# Side-chain choices in a minibinder against a GP-PDE domain-containing protein

This site on a GP-PDE domain-containing protein posed a mixed chemical problem. A binder had to satisfy backbone hydrogen-bonding groups along strands and loops, cover hydrophobic side chains on the neighbouring helices, and accommodate the charged residues among them.

Target sequence: MEEPDWEHRPEDREATSVLTLERLLGLVSDAGRRVELAIETKHPTRWAGQVEERLLLLLQRFGLGAPATAEDSPVRVMSFSARSLHRVRAASPTLPTVHLAQFVTPRLRDGRLPAGVRIAGPSIRIVRSHPAYIERLKQADHQVHVWTVNEPEDVDLCVRLGVDAVITNRPRAVLDQLGR

Starting minibinder, 66 residues: MSSYEAELAVLLSEGLYVASMEIIEINGKRAILVKVKPKEELSEEEKKELITEEEFKEILKEFLKR

All structures and binding effects here were computed rather than measured, so they may be mistaken. In each round, a script made substitutions in the parent sequence, meaning the best design up to that point.

## Round 1: I24Q and L50E

Ile24, on the binder's first strand, rested against target Ile167, while Leu50, in a binder loop, lay on target Val18. Predicted affinity decreased, and the pair was discarded.

Gln24 kept the Ile167 contact and hydrogen-bonded to target Arg76 and His145, but Glu50 only grazed target Thr16 and Val18. The new bonds may not have repaid the cost of desolvating glutamine and losing the leucine contact, though neither substitution was tested alone.

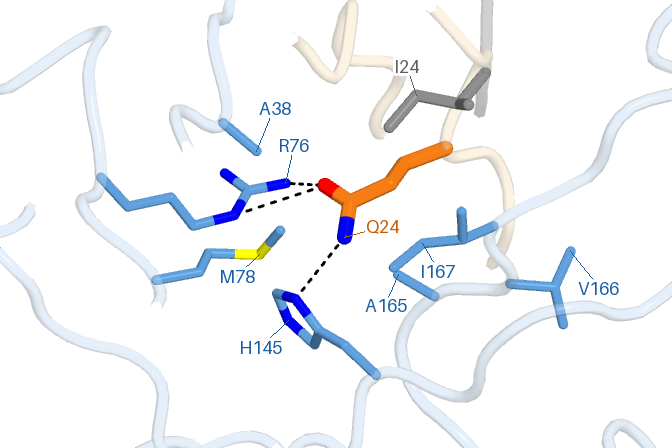
I24Q near target Arg76, His145 and Ile167, with the old side chain gray, the new one orange and target residues blue. Throughout, dashed lines are the polar contacts of just the one model drawn; only those that persist from model to model count as bonds in the text.

## Round 2: F56I and L60Y

On the binder's third helix, Phe56 nestled among target Leu19, Leu24, Leu27 and Val28, and Leu60 met target Trp6 and Leu27. The pair caused a large decrease in predicted affinity and was dropped.

The complex could not be modelled reliably, leaving the new contacts unknown. Isoleucine may have underfilled the hydrophobic patch, or tyrosine may have crowded its edge.

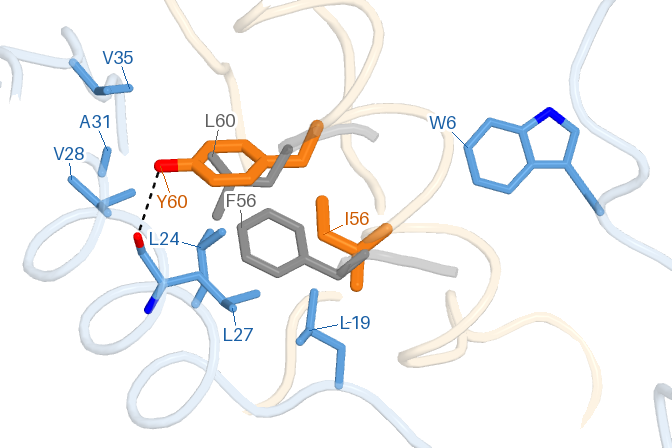
F56I and L60Y with target Trp6, Leu19, Leu24, Leu27 and Val28.

## Round 3: A31L and E41N

Ala31, on the binder's second strand, touched target Glu36, and loop residue Glu41 lay against target Trp47. With both replaced, predicted affinity decreased, so the parent sequence stayed.

Leu31 additionally reached target Arg76, and Asn41 remained on Trp47. Meanwhile, the binder's third helix lost contact with target Trp6 and Glu7, which possibly offset any local gain.

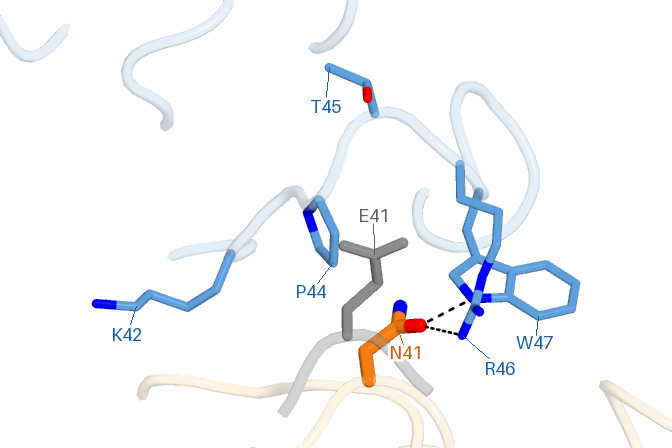
E41N beside target Thr45, Arg46 and Trp47.

## Round 4: V36I and K39P

Val36, on the binder's second strand, contacted target Leu21 and Ile39 and paired its backbone with target Glu40. Lys39, in the following loop, had no stable partner. Predicted affinity increased, and both substitutions entered the parent sequence.

Ile36 preserved valine's interactions and extended to target Thr41 and Leu55, suggesting that its extra carbon filled spare room. Pro39 merely brushed target Arg54 but could have stiffened the loop. Either might have supplied the gain.

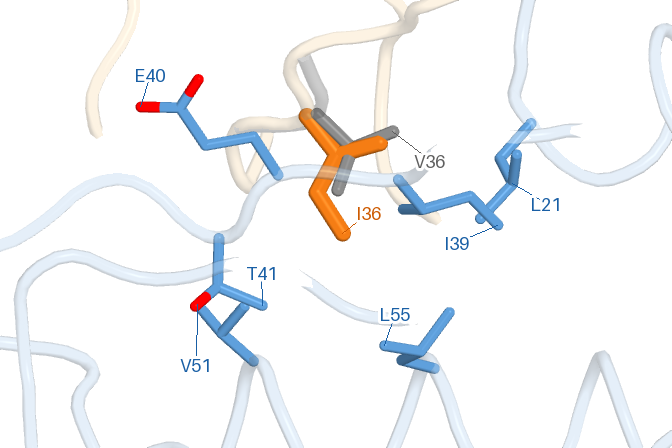
V36I among target Leu21, Ile39, Thr41 and Leu55.

## Round 5: K35L and I36S

Binder Lys35 lay along target Glu40, and neighbouring Ile36 occupied the pocket lined by target Leu21, Ile39, Thr41 and Leu55. Predicted affinity decreased sharply, and neither substitution was kept.

The binder shifted on the target. Leu35 still touched Glu40, and Ser36 hydrogen-bonded to that residue's backbone, but the pocket contacts disappeared. A small polar group in a largely hydrophobic space was the likelier cause, although K35L could have contributed.

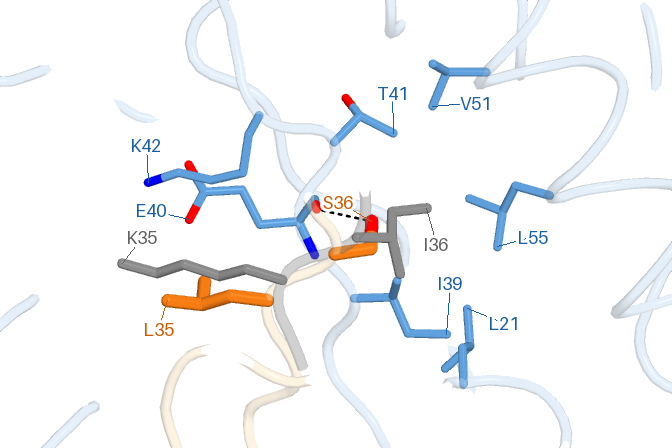
K35L and I36S with target Leu21, Ile39, Glu40 and Leu55.

## Round 6: L64G and R66E

Late in the binder's third helix, Leu64 contacted target Ala31 and Arg33, with a hydrogen bond from its backbone to the latter. Terminal Arg66 only skimmed Arg33. Predicted affinity was essentially unchanged, and the parent sequence was retained.

Gly64 kept a faint contact with Arg33, and Glu66 had no lasting partner. This end of the binder apparently contributed little, unless opposing effects cancelled.

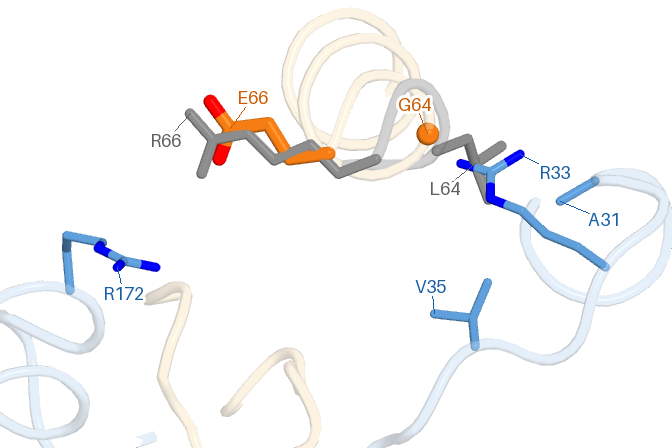
L64G and R66E near target Ala31 and Arg33.

## Round 7: L16I

Binder Leu16, in the loop before the first strand, fitted among target Leu21, Val51, Arg54 and Leu55 and shared a backbone hydrogen bond with Leu21. A large decrease in predicted affinity followed, so leucine stayed.

Ile16 retained these interactions except the Val51 contact. Isoleucine branches closer to the backbone than leucine, so the pocket probably discriminated by shape, though the modest contact change hardly explained so large an effect.

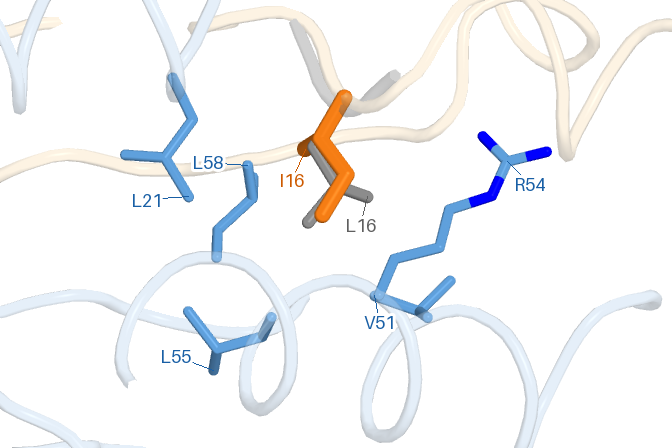
L16I among target Leu21, Val51, Arg54 and Leu55.

## Round 8: E25Q

Glu25, on the binder's first strand, leaned against target Leu175. Removing its charge left predicted affinity about the same, and the substitution was not adopted.

Gln25 still met Leu175 and gained a backbone hydrogen bond with target Val166. The side-chain contact presumably relied on the methylene groups common to both residues.

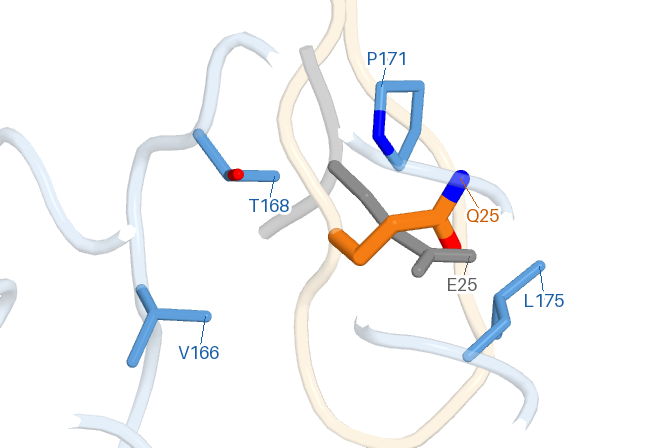
E25Q beside target Val166 and Leu175.

## Round 9: A19E

Ala19, also on the binder's first strand, made no persistent contact with the target. Predicted affinity increased, and A19E was carried forward.

Glu19 formed a salt bridge with target Lys42. With no other substitution involved, the simplest explanation was that glutamate had the length and charge to engage a partner beyond alanine's reach.

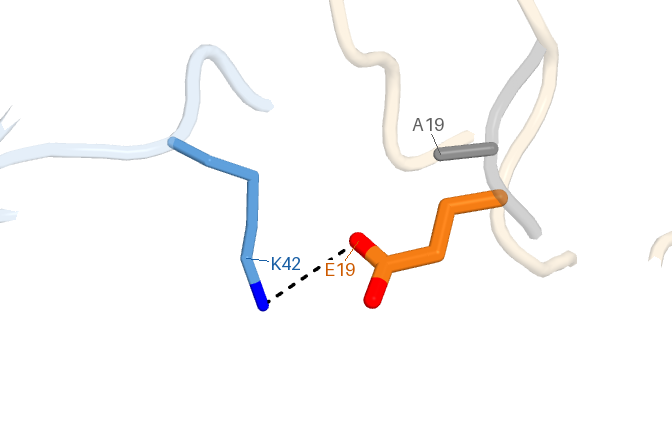
A19E with target Lys42.

## Round 10: G15E and K47F

The backbone of binder loop residue Gly15 hydrogen-bonded to target Arg54, while Lys47, on the second helix, lightly touched target Val18. Together the substitutions decreased predicted affinity and were set aside.

Glu15 contacted target Thr20 but lost the Arg54 bond, and Phe47 settled against target Val18. The binder's own Val18 lost contact with target Leu24. Glycine may have allowed a loop geometry that glutamate disfavored, but the two effects were not separated.

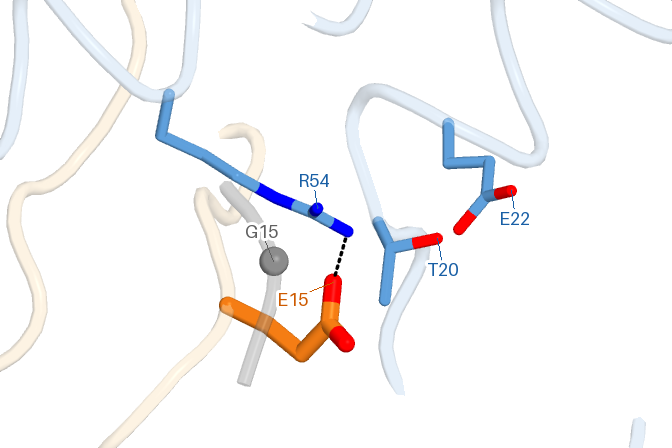
G15E near target Thr20, Glu22 and Arg54.

## Round 11: E22I and F63N

Binder Glu22, on the first strand, hydrogen-bonded to target Asn169, and Phe63, on the third helix, covered target Val35. The result was a decrease in predicted affinity, leaving the parent sequence in place.

Ile22 traded the hydrogen bond for contact with target Ile167, while Asn63 scarcely reached Val35. Each substitution removed a chemically matched interaction, so either could have been responsible.

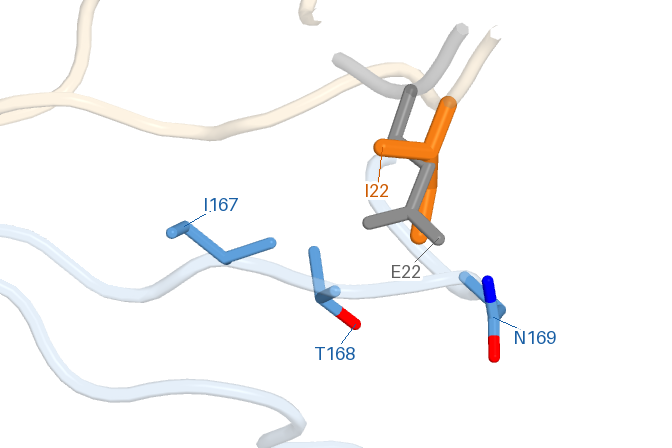
E22I beside target Ile167, Thr168 and Asn169.

## Round 12: I23Y and R66K

Ile23, on the binder's first strand, made glancing contact with target Thr168 and Pro171. In this parent sequence, the backbone of binder Arg66 hydrogen-bonded to target Arg33. Predicted affinity decreased greatly, and the pair was rejected.

Tyr23 rested on Pro171 and paired its backbone with Thr168, whereas Lys66 only brushed Arg33. Binder Leu64 also lost contact with target Ala31. These changes did not account for the size of the decrease.

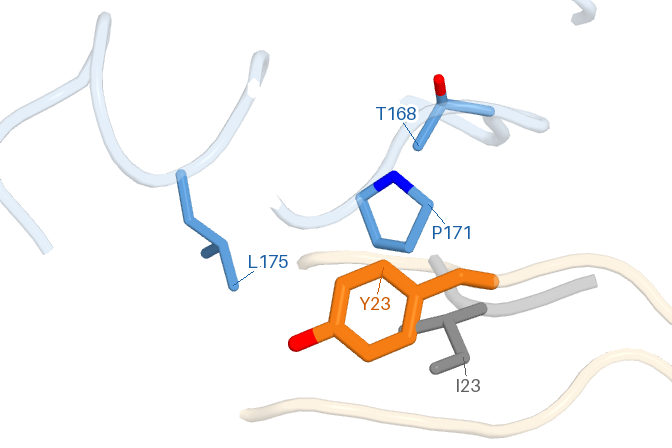
I23Y near target Thr168, Pro171 and Leu175.

## Round 13: N27H

Asn27, in the loop between the binder's strands, hydrogen-bonded to target Gln143. Histidine decreased predicted affinity and was not retained.

His27 kept that bond and added a backbone hydrogen bond with target Asp164, so the contacts offered no explanation. Asparagine may simply have suited the turn better.

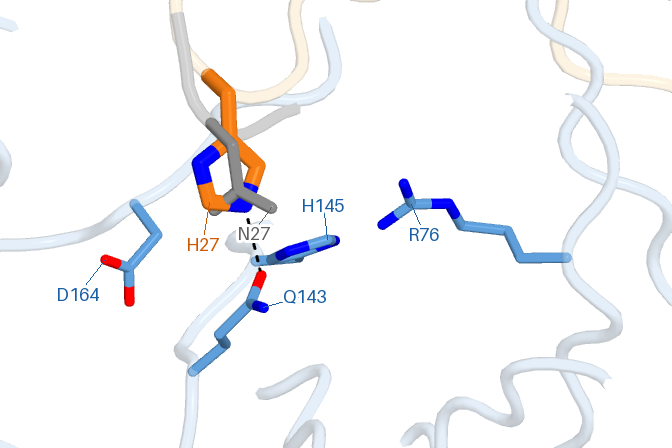
N27H with target Gln143 and Asp164.

## Round 14: G15E and L16Y

Binder Gly15 engaged target Arg54 through its backbone, and Leu16 sat among target Leu21, Val51, Arg54 and Leu55. Replacing both brought a steep decrease in predicted affinity, and the parent sequence stood.

Tyr16 kept those neighbours and hydrogen-bonded to the Val51 backbone, but binder Ile36 lost contact with Leu55. Glu15 lay on target Thr20, near the like charge of target Glu22. Because G15E also appeared in the milder decrease of round 10, crowding by tyrosine plausibly added to any repulsion.

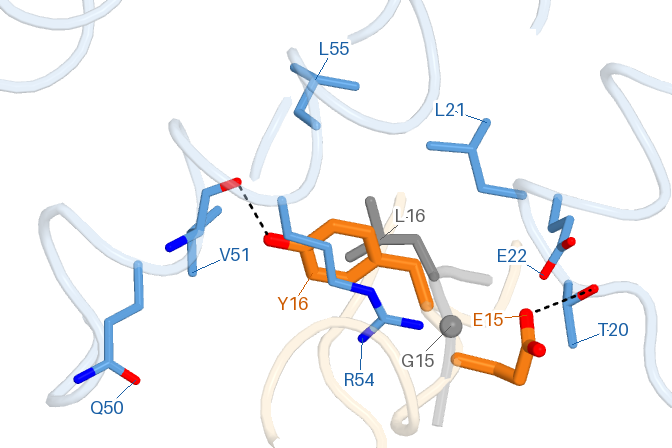
G15E and L16Y with target Thr20, Leu21, Glu22, Val51, Arg54 and Leu55.

## Round 15: A6H and P38I

Ala6, on the binder's first helix, had no consistent target contact. Pro38, just after the second strand, touched target Trp47 and Val51. Predicted affinity increased, and both substitutions were kept.

Ile38 held those contacts and added target Gln50 and Arg54, while His6 found no stable partner. Broader coverage by isoleucine was the likelier reason, although an indirect effect of histidine was not excluded.

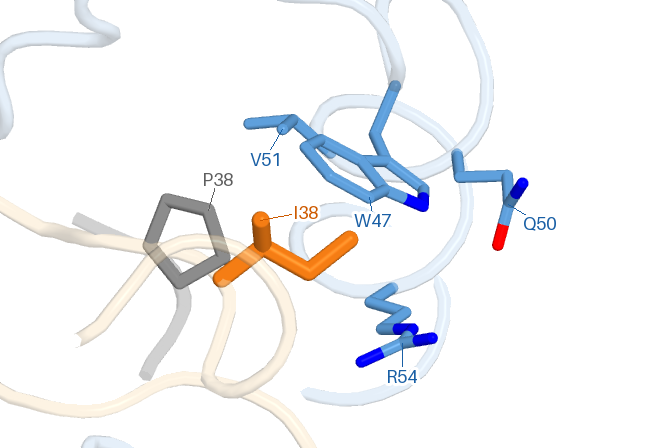
P38I among target Trp47, Gln50, Val51 and Arg54.

## The resulting design

The best design combined A6H, A19E, V36I, P38I and K39P. It showed a large increase in predicted affinity over the start, and its interface was modelled with confidence.

Final sequence: MSSYEHELAVLLSEGLYVESMEIIEINGKRAILVKIKIPEELSEEEKKELITEEEFKEILKEFLKR

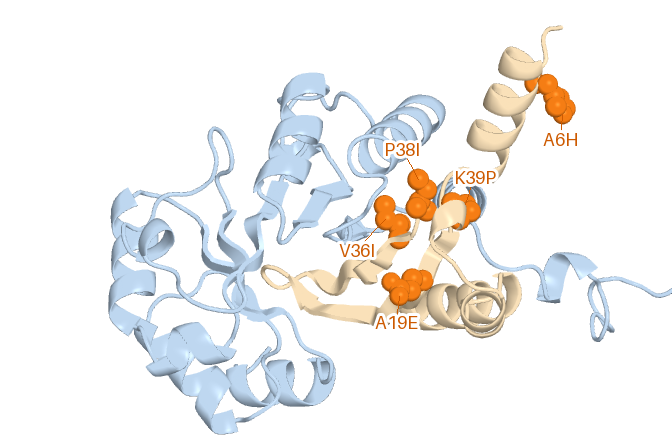
The whole final complex, with the target pale blue, the binder pale orange and side chains that differ from the start as orange spheres.

## What this target wants from a binder

The predictions favored backbone pairing supported by closely fitted hydrophobic side chains. Binder positions 32, 34 and 36 paired with target Glu36, Ala38 and Glu40, while positions 16, 18, 51 and 53 bonded along the target backbone from Ser17 to Leu21.

On that framework, the clearest preferences in the binder were leucine at 16, glutamate at 19 facing target Lys42, and asparagine over histidine at 27. Paired substitutions suggested, less directly, isoleucine at 36 and 38, glycine at 15, and keeping Phe56 and Leu60 against the target helix bearing Leu27. Binder positions 25, 64 and 66 appeared more tolerant.

The predictions disfavored reshaping Leu16, and designs with a small polar residue at 36, an acid at 15 or tyrosine at 23 also fared poorly. Extra hydrogen bonds did not reliably raise predicted affinity. The favored designs preserved the main hydrophobic contacts while reaching nearby surface or an opposite charge.